Q: What is the target, and where does the work start?

A: The target is a chemotaxis phosphatase CheX-like domain-containing protein from Bacillaceae, and the sequence here may be just one domain of it. CheX-type phosphatases help reset bacterial chemotaxis signalling by removing phosphate from the response regulator CheY. The binder is a nanobody, a single antibody domain that contacts its target mainly through three loops, CDR1, CDR2 and CDR3. Both chains are numbered sequentially from their first residue, not by an antibody scheme.

Target sequence: MTEYTYNLIITSTFESIKTMVPGTFHYELENSRLSTAAVQVGIIGEVKGSLLIEGNEDVFKDFGLKLYGMALEGEMLSSFIGEFANMVAGQMATNLSSKGMKLDITPPRLLEDTLGFNPYSHKQEGPLKVSFSESSL

Starting nanobody: QVQLVESGGGLVQPGGSLRLSCAASGFTFSMAPMNWYRQVPGQGLEWVTSIFTTGFAFYADSVKGRFTVSRDNPKSTVSLQMNSLKPEDTGVYYCMANTYSEGPQEHWGQGTQVTVSS

Predicted structure:
């Protein structure tokens, strides 16, 4: 049951990404490059933990171009990655709440590295990796 | 249905201030980036400012330092504080919401008139 819940969170996160940036996974299906950006979103409620979204910075630049028509660099790119994670995780939480799993999210935080993040479940789908790590206690 | 209602426009002297408000309903406001545009006489529709769901705000060069956008997610409102107003700021100001829950969509208000006249 716990593993089922983690996989549901990750799957719903990918469904939200696909709704926000349609066609993304057709575009990048075989291009598995080293992740250079990572953003963490806290999950609270019936399940507590952290959601991690990772990808190459160029993927997030492409999403920004598709969504806002803007070339993103520096602080604008960092701010967009946070915005992307917030919108995706918020939609995921809303979708799961409509199915009876009450979750909320915390503000996104860009990570310099993922050394302290030990995911219980993870999945790579197209250009993005989504991981979930349950909070202890 | 989705509604965006702008208010706070009016007549003001150059150098004056106005605060615009946009009341939103019919969608999940906290997951929608919000935007201000203006229709300036003799010019097309012009982007003014946007505010991300995270609260990060960014501005057109012509208004940086004079305008401040903010959002109040619990009240489903976005506001635009306009200081040091100039005659070239005259126009109809529109609030726009981006939503993505059913794919990318734009939702527009009906606008509020701002007139800056000496």
């Amino acid at each position: 049951m716990t593993e089922y819940t983690y996989n549901l969170i990750i799957t719903s996160t990918f469904e939200s990404i696909k709704t926000m940036v349609p066609g993304t996974f057709h575009y990048e299906l075989e291009n598995s490059r080293l992740s250079t950006a990572a953003v963490q979103v806290g999950i609270i409620g019936e399940v507590k933990g952290s959601l991690l979204i990772e990808g190459n910075e160029d993927v997030f630049k492409d999403f920004g171009l598709k969504l806002y028509g803007m070339a993103l660099e520096g602080e604008m790119l960092s701010s967009f990655i946070g915005e992307f994670a917030n919108m995706v995780a918020g939609q995921m939480a809303t979708n799961l709440s409509s199915k009876g799993m009450k979750l909320d999210i915390t503000p996104p935080r860009l990570l310099e590295d993922t050394l302290g993040f030990n995911p219980y479940s993870h999945k790579q789908e197209g250009p993005l990796k989504v991981s979930f790590s349950e909070s202890s206690l | 249905q989705v509604q965006l209602v702008e208010s706070g426009g009016g007549l003001v002297q150059p150098g004056g201030s106005l605060r615009l408000s946009c009341a939103a309903s019919g969608f999940t406001f906290s997951m929608a980036p919000m935007n201000w545009y203006r229709q300036v006489p003799g010019q097309g529709l012009e982007w003014v400012t946007s505010i991300f769901t995270t609260g990060f705000a960014f501005y057109a060069d012509s208004v940086k330092g004079r305008f401040t956008v903010s959002r109040d997610n619990p009240k489903s409102t976005v506001s635009l504080q306009m200081n040091s107003l100039k005659p070239e700021d005259t126009g109809v100001y529109y609030c726009m919401a981006n939503t993505y829950s059913e794919g990318p969509q734009e939702h527009w208000g009906q606008g509020t008139q701002v007139t800056v006249s000496s």

Q: What does the site look like, and how firm is the evidence?

A: The site is mostly helical. Target residues M20, L67, Y68, M76 and M87 give it a greasy, methionine-rich character, with M70 in a nearby loop. Around them lie polar or charged residues: E75, S79, E83, N86, Q91 and T94. In the starting nanobody, CDR2 supplies F52, F56 and F58 to the greasy part, while T53 and T54 H-bond to the target's E83. CDR1 adds M31 and P33, and CDR3 adds Y100 and P104. All structures and all effects on binding described here come from a computational model, not from a laboratory measurement, so whether any of these designs really binds is unknown.

Q: Take CDR1 first. What does the T28I/M31Q mutant do to the starting nanobody?

A: It outperforms the starting nanobody in silico, so both mutations are carried forward into the working design. Before the change, T28 has no steady contact with the target, and M31 lies against the target's G90 and Q91. Afterwards, I28 rests against T94, while the Q31 side chain H-bonds to the backbone of G90 and also to T94. A likely reason is that a polar amide suits this polar edge better than a methionine, but the two mutations arrive together, so neither can claim the gain.

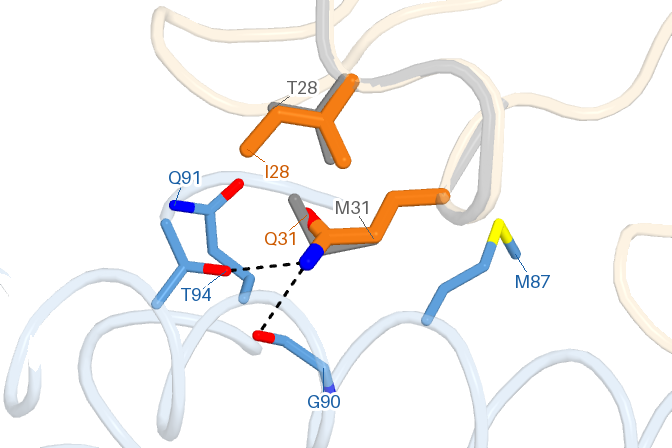
T28I/M31Q, with the old side chains in gray, the new ones in orange and target residues M87, G90, Q91 and T94 in blue. Dashes in these pictures mark polar contacts in a single prediction; the description keeps to bonds found in a majority of the models.

Q: Next, A57T/Y100F pairs a CDR2 mutation with one in CDR3. How does it fare?

A: Predicted affinity decreases, and the working design stays as it is. Y100 sits among the target's M20, L67 and M87, and F100 keeps all three contacts. Residue 57 has no steady contact with the target as either alanine or threonine. The visible loss is elsewhere, where the binder's F56 no longer touches M76. Phenylalanine lacks tyrosine's hydroxyl, which may matter, but the contacts do not settle which mutation is responsible.

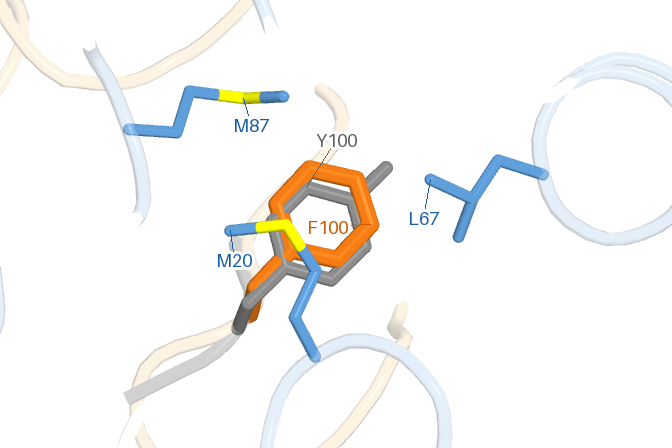
Y100F, shown with target residues M20, L67 and M87.

Q: And F58I, in CDR2?

A: This mutant is predicted to destabilize the complex by a large margin, so F58 stays. In the working design, F58 lies against the target's M70 and M76. With isoleucine there, the model no longer places the side chain reliably, so no contact can be claimed for it. Isoleucine is greasy too, but it has no aromatic ring, and that is the probable weakness beside two methionines.

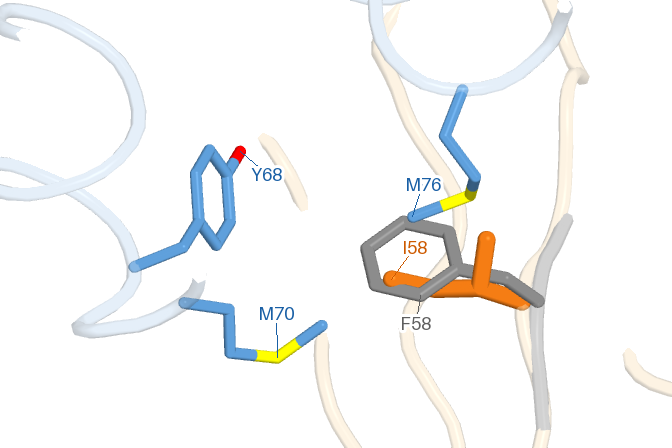
F58I, with the variant laid onto the earlier design's pose, and target residues Y68, M70 and M76.

Q: What happens with F56L, also in CDR2?

A: The modelled interaction gets much weaker, and the mutation is dropped. F56 spans the target's E75, M76 and S79, whereas L56 keeps only S79. Leucine is smaller and not aromatic, so it probably covers too little of this patch.

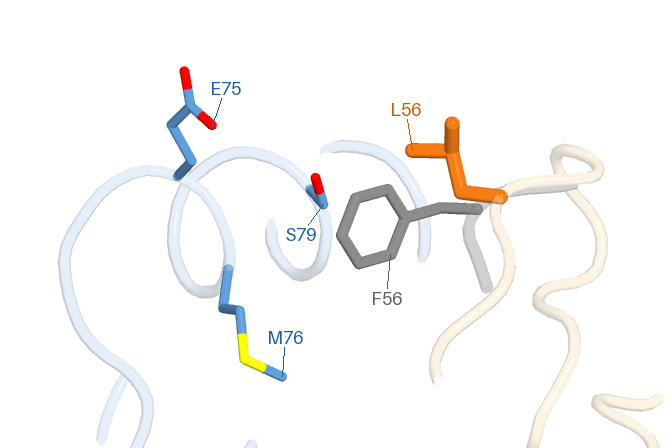
F56L, shown with target residues E75, M76 and S79.

Q: Then F52W, at the first of the CDR2 aromatics?

A: Predicted binding is stronger, and W52 joins the working design alongside I28 and Q31. The contact list at this position does not change: both F52 and W52 lie against the target's Y68, S79, F80 and E83. Nearby, the binder's F56 gives up its contact with E75. The improvement therefore doesn't come from reaching new residues. Tryptophan's larger aromatic surface may simply fill the same spot better.

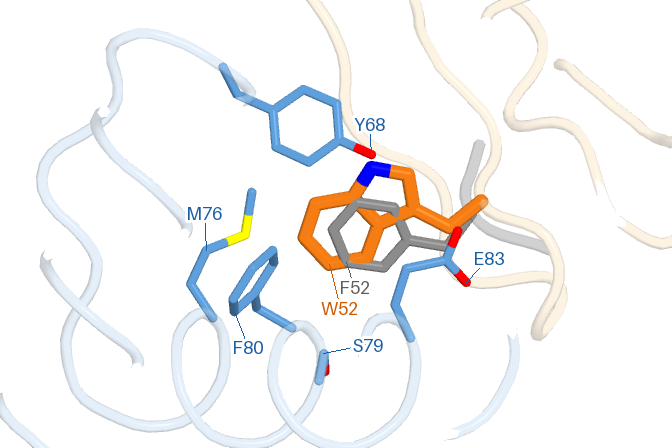
F52W, shown with target residues Y68, M76, S79, F80 and E83.

Q: Does the same swap work at the other end of CDR2, as F58W?

A: The mutant underperforms in silico, and F58 is kept. W58 touches the same two target residues as F58, M70 and M76, so the contacts alone don't explain the loss. Size is one possible reason, since tryptophan may be bulkier than this spot accommodates.

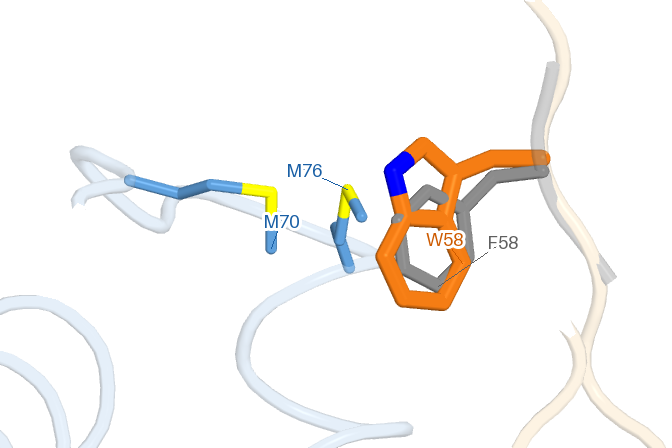
F58W, shown with target residues M70 and M76.

Q: Back to CDR3: what does Y100K do?

A: It is predicted to destabilize the complex severely, and the working design keeps Y100. The tyrosine nestles among the target's M20, L67 and M87. The model finds no dependable position for K100, so those contacts can't be counted any more. A positive charge is a poor match for such greasy surroundings, which is the likely cause.

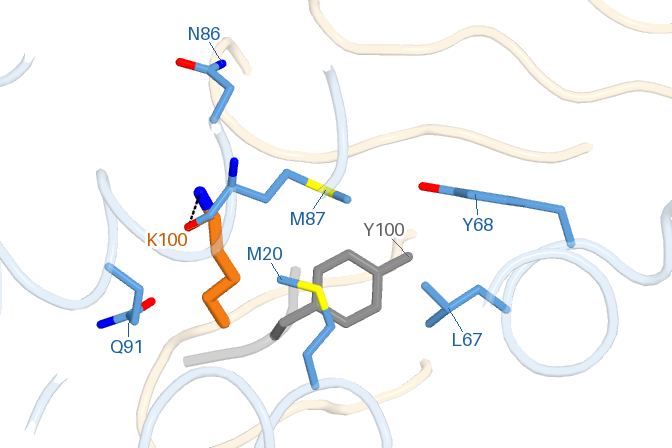
Y100K, shown with target residues M20, L67, Y68, N86, M87 and Q91.

Q: How about G103Y, further along CDR3?

A: Predicted affinity decreases, and G103 remains. The glycine makes only a fleeting contact with the target's T19, and Y103 does no better despite its much larger side chain. The added bulk appears to bring a cost without a new foothold, though the contacts do not show what that cost is.

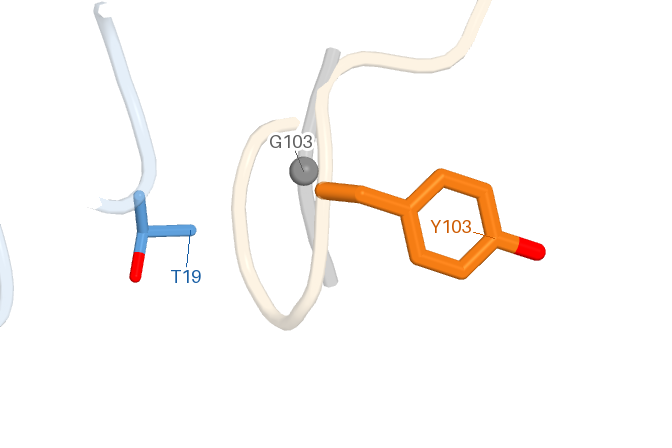
G103Y, shown with target residue T19.

Q: Now I28T/Q31N, which revisits both CDR1 positions. What is the result?

A: Predicted binding is essentially unchanged, so the working design keeps I28 and Q31. T28 has only a marginal contact with the target's T94, where I28 rests firmly against it. N31 matches Q31 fully, with H-bonds to the backbone of G90 and to T94. Elsewhere, the binder's T54 gains a contact with P108. Asparagine carries the same amide group as glutamine on a shorter chain, which probably explains why it can stand in.

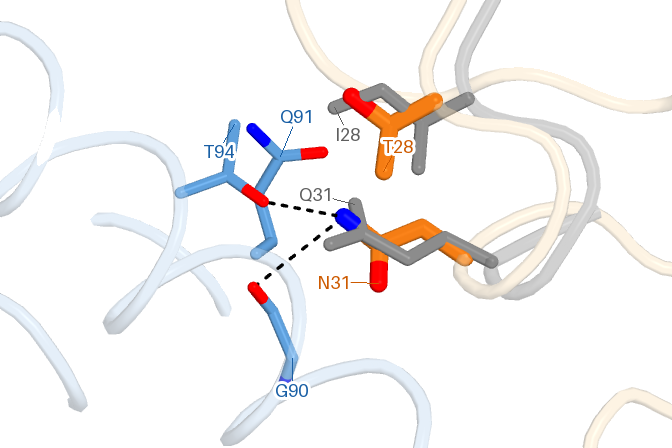
I28T/Q31N, shown with target residues G90, Q91 and T94.

Q: And Y100N, a neutral polar residue in CDR3?

A: The modelled interaction gets far weaker, and Y100 stays. As with lysine, the model gives N100 no reliable placement, so the tyrosine's contacts with the target's M20, L67 and M87 are not retained with any confidence. Asparagine is small and polar, and it probably offers too little greasy surface for this pocket.

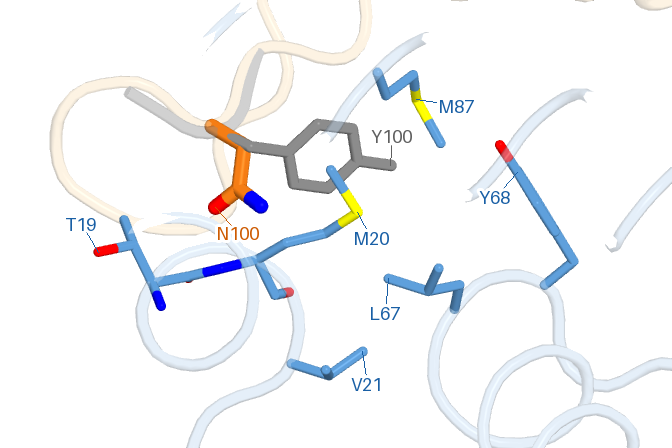
Y100N, with the variant laid onto the earlier design's pose, and target residues T19, M20, V21, L67, Y68 and M87.

Q: What if Q31N is combined with W52F?

A: This mutant falls far behind the working design in silico, so Q31 and W52 are both retained. F52 still lies against the target's Y68, S79, F80 and E83, exactly as W52 does. N31 stays against G90 but loses the H-bonds that Q31 makes to G90 and T94. There are small gains too, with the binder's P33 reaching Y68 and F56 reaching E75. Losing tryptophan's extra aromatic surface is a plausible contributor, but this pair alone can't separate it from the change at 31.

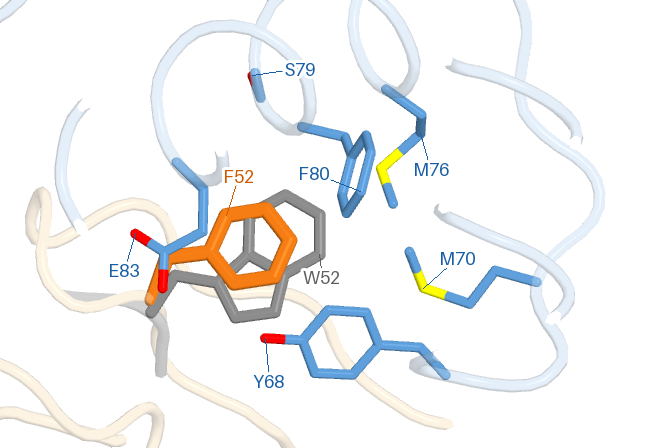
W52F, shown with target residues Y68, M70, M76, S79, F80 and E83.

Q: N98Q/Y100L changes two CDR3 positions. Where does it land?

A: Predicted affinity drops sharply, and neither mutation is kept. L100 still touches the target's M20 and M87 but loses L67. Q98 only brushes Y68, where N98 has no steady contact at all. The binder's P104 also lets go of P22. Leucine is greasy but lacks tyrosine's aromatic ring, a likely handicap, although the loss can't be pinned on one mutation.

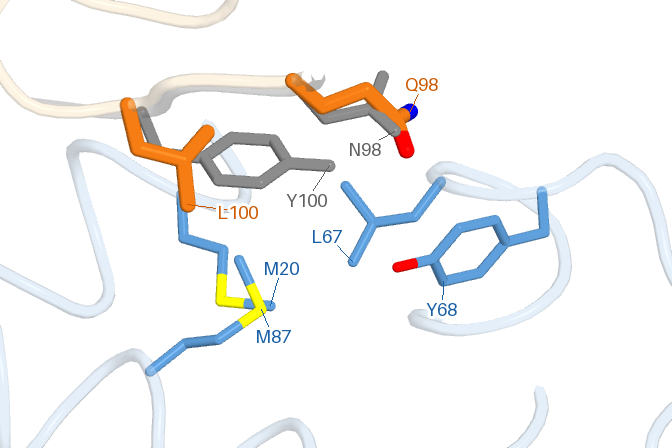
N98Q/Y100L, shown with target residues M20, L67, Y68 and M87.

Q: What about P33F/W52M, which joins CDR1 to CDR2?

A: Predicted binding is much weaker, and the working design keeps P33 and W52. P33 normally rests on the target's M87, and W52 on Y68, S79, F80 and E83. In the mutant, neither F33 nor M52 is placed with confidence, so both sets of contacts become uncertain. Methionine gives up the aromatic surface at 52, which may hurt, but the pair leaves the blame shared.

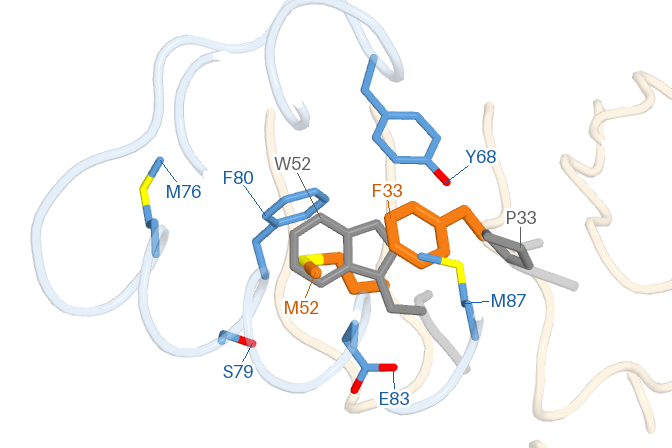
P33F/W52M, shown with target residues Y68, M76, S79, F80, E83 and M87.

Q: Is G103F any different from the tyrosine at that position?

A: No, it also underperforms the working design in silico, and G103 stays. F103 makes the same slight contact with the target's T19 as the glycine does. Again a large aromatic ring earns nothing visible here, with or without a hydroxyl.

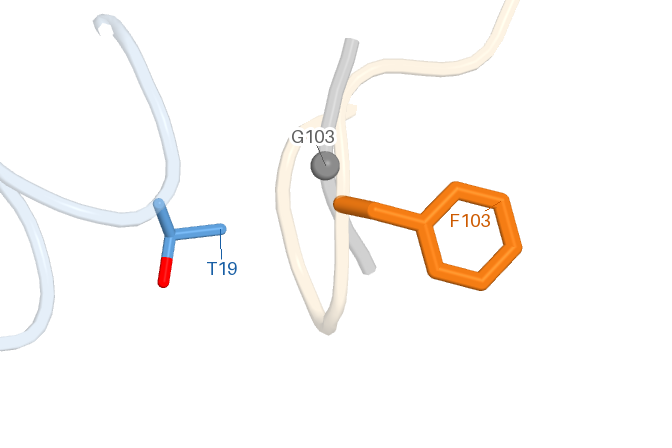
G103F, shown with target residue T19.

Q: What does Q31N do by itself?

A: Predicted affinity shows no real change, and Q31 is retained. N31 keeps its packing against the target's G90 and its H-bond to T94, losing only the H-bond to the G90 backbone. The shared amide group is the probable reason the swap is tolerated. This also sheds light on the Q31N/W52F mutant: with Q31N neutral alone, the large loss there points towards W52F, or to the two acting together.

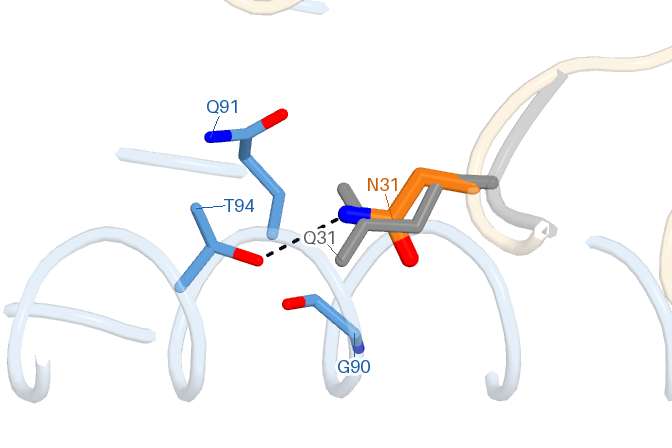
Q31N, shown with target residues G90, Q91 and T94.

Q: And I28T/P33I, both in CDR1?

A: The mutant is predicted to destabilize the complex strongly, so I28 and P33 stay. T28 again has only a marginal contact with the target's T94. I33 keeps M87 and adds Y68, while the binder's T53 gains a contact with M87 and T54 an H-bond to E83. The contacts grow while the prediction worsens, so they don't explain the result.

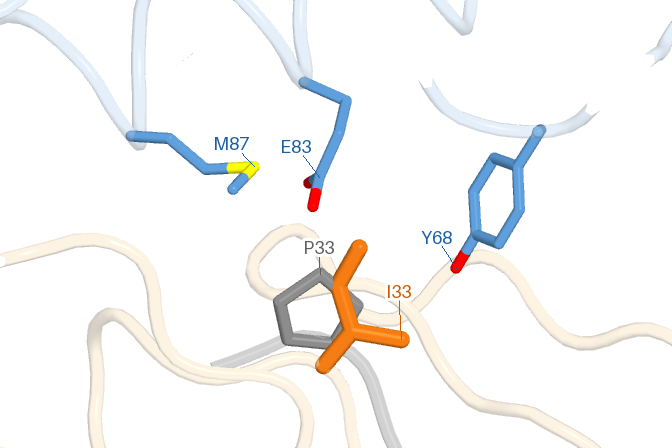
P33I, from the I28T/P33I mutant, shown with target residues Y68, E83 and M87.

Q: Does P33I alone behave the same way?

A: Yes, the modelled interaction is again far weaker, and P33 is kept. The added contacts are the same: I33 to the target's Y68, T53 to M87 and T54 to E83. This mutant isolates P33I as sufficient for a large predicted loss, even with I28 in place. The cause isn't visible in the contacts.

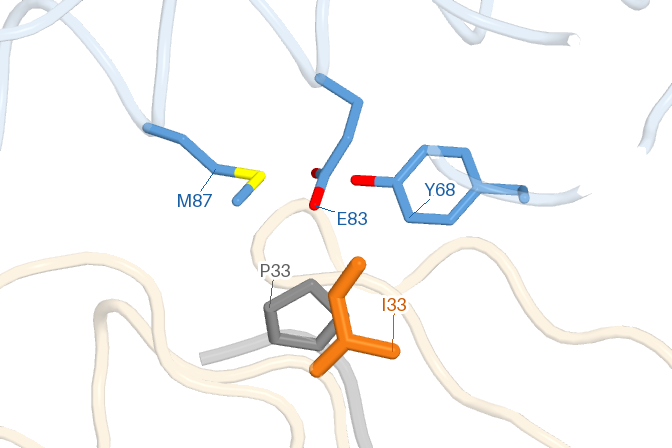
P33I, shown with target residues Y68, E83 and M87.

Q: How does F58I/Y100W turn out, across CDR2 and CDR3?

A: It underperforms by a wide margin in silico, and F58 and Y100 remain. I58 does find the target's M70 and M76 this time, and W100 touches M20, L67 and M87 just as Y100 does. The binder's T53 even gains M87. Isoleucine's missing aromatic ring is a reasonable suspect, given F58I's large predicted loss alone, but the part played by Y100W stays unresolved.

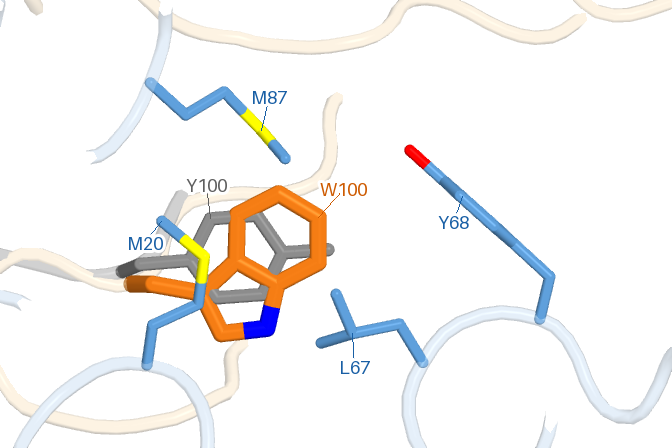
Y100W, shown with target residues M20, L67, Y68 and M87.

Q: Which design stands at the end?

A: The best is the working design carrying T28I, M31Q and F52W, and it is predicted to bind far more strongly than the starting nanobody. Its interface is modelled with confidence.

Final nanobody: QVQLVESGGGLVQPGGSLRLSCAASGFIFSQAPMNWYRQVPGQGLEWVTSIWTTGFAFYADSVKGRFTVSRDNPKSTVSLQMNSLKPEDTGVYYCMANTYSEGPQEHWGQGTQVTVSS

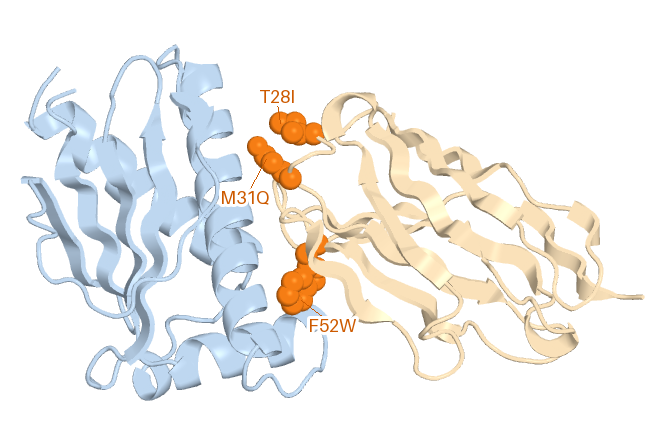
The whole final complex, with the target in pale blue, the binder in pale orange and the side chains that differ from the start as orange spheres.

Q: So what does this target want from a binder?

A: The predictions favor aromatic side chains against the greasy, methionine-rich surface, each fitted to its place. At binder position 52, tryptophan is preferred over phenylalanine. Position 58 favors phenylalanine, as both tryptophan and isoleucine score worse alone. Position 56 also favors phenylalanine, though only leucine is tested against it. At 100, tyrosine is the best choice seen: lysine and asparagine each fail badly alone, while phenylalanine, leucine and tryptophan lose only in company with other mutations, so their own effects are less certain.

At the polar edge near the target's G90 and T94, position 31 favors an amide, with glutamine and asparagine about equal. Isoleucine at 28 is optional at best, since threonine does as well when paired with N31. P33 is worth keeping, because isoleucine there is costly despite extra contacts. T53 and T54 H-bond to E83 and look useful, but no mutation tests them, nor P104. What the predictions advise against is charged or small polar residues at 100, and large aromatics at 103, where glycine is preferred. They also caution that a longer contact list does not guarantee stronger predicted binding.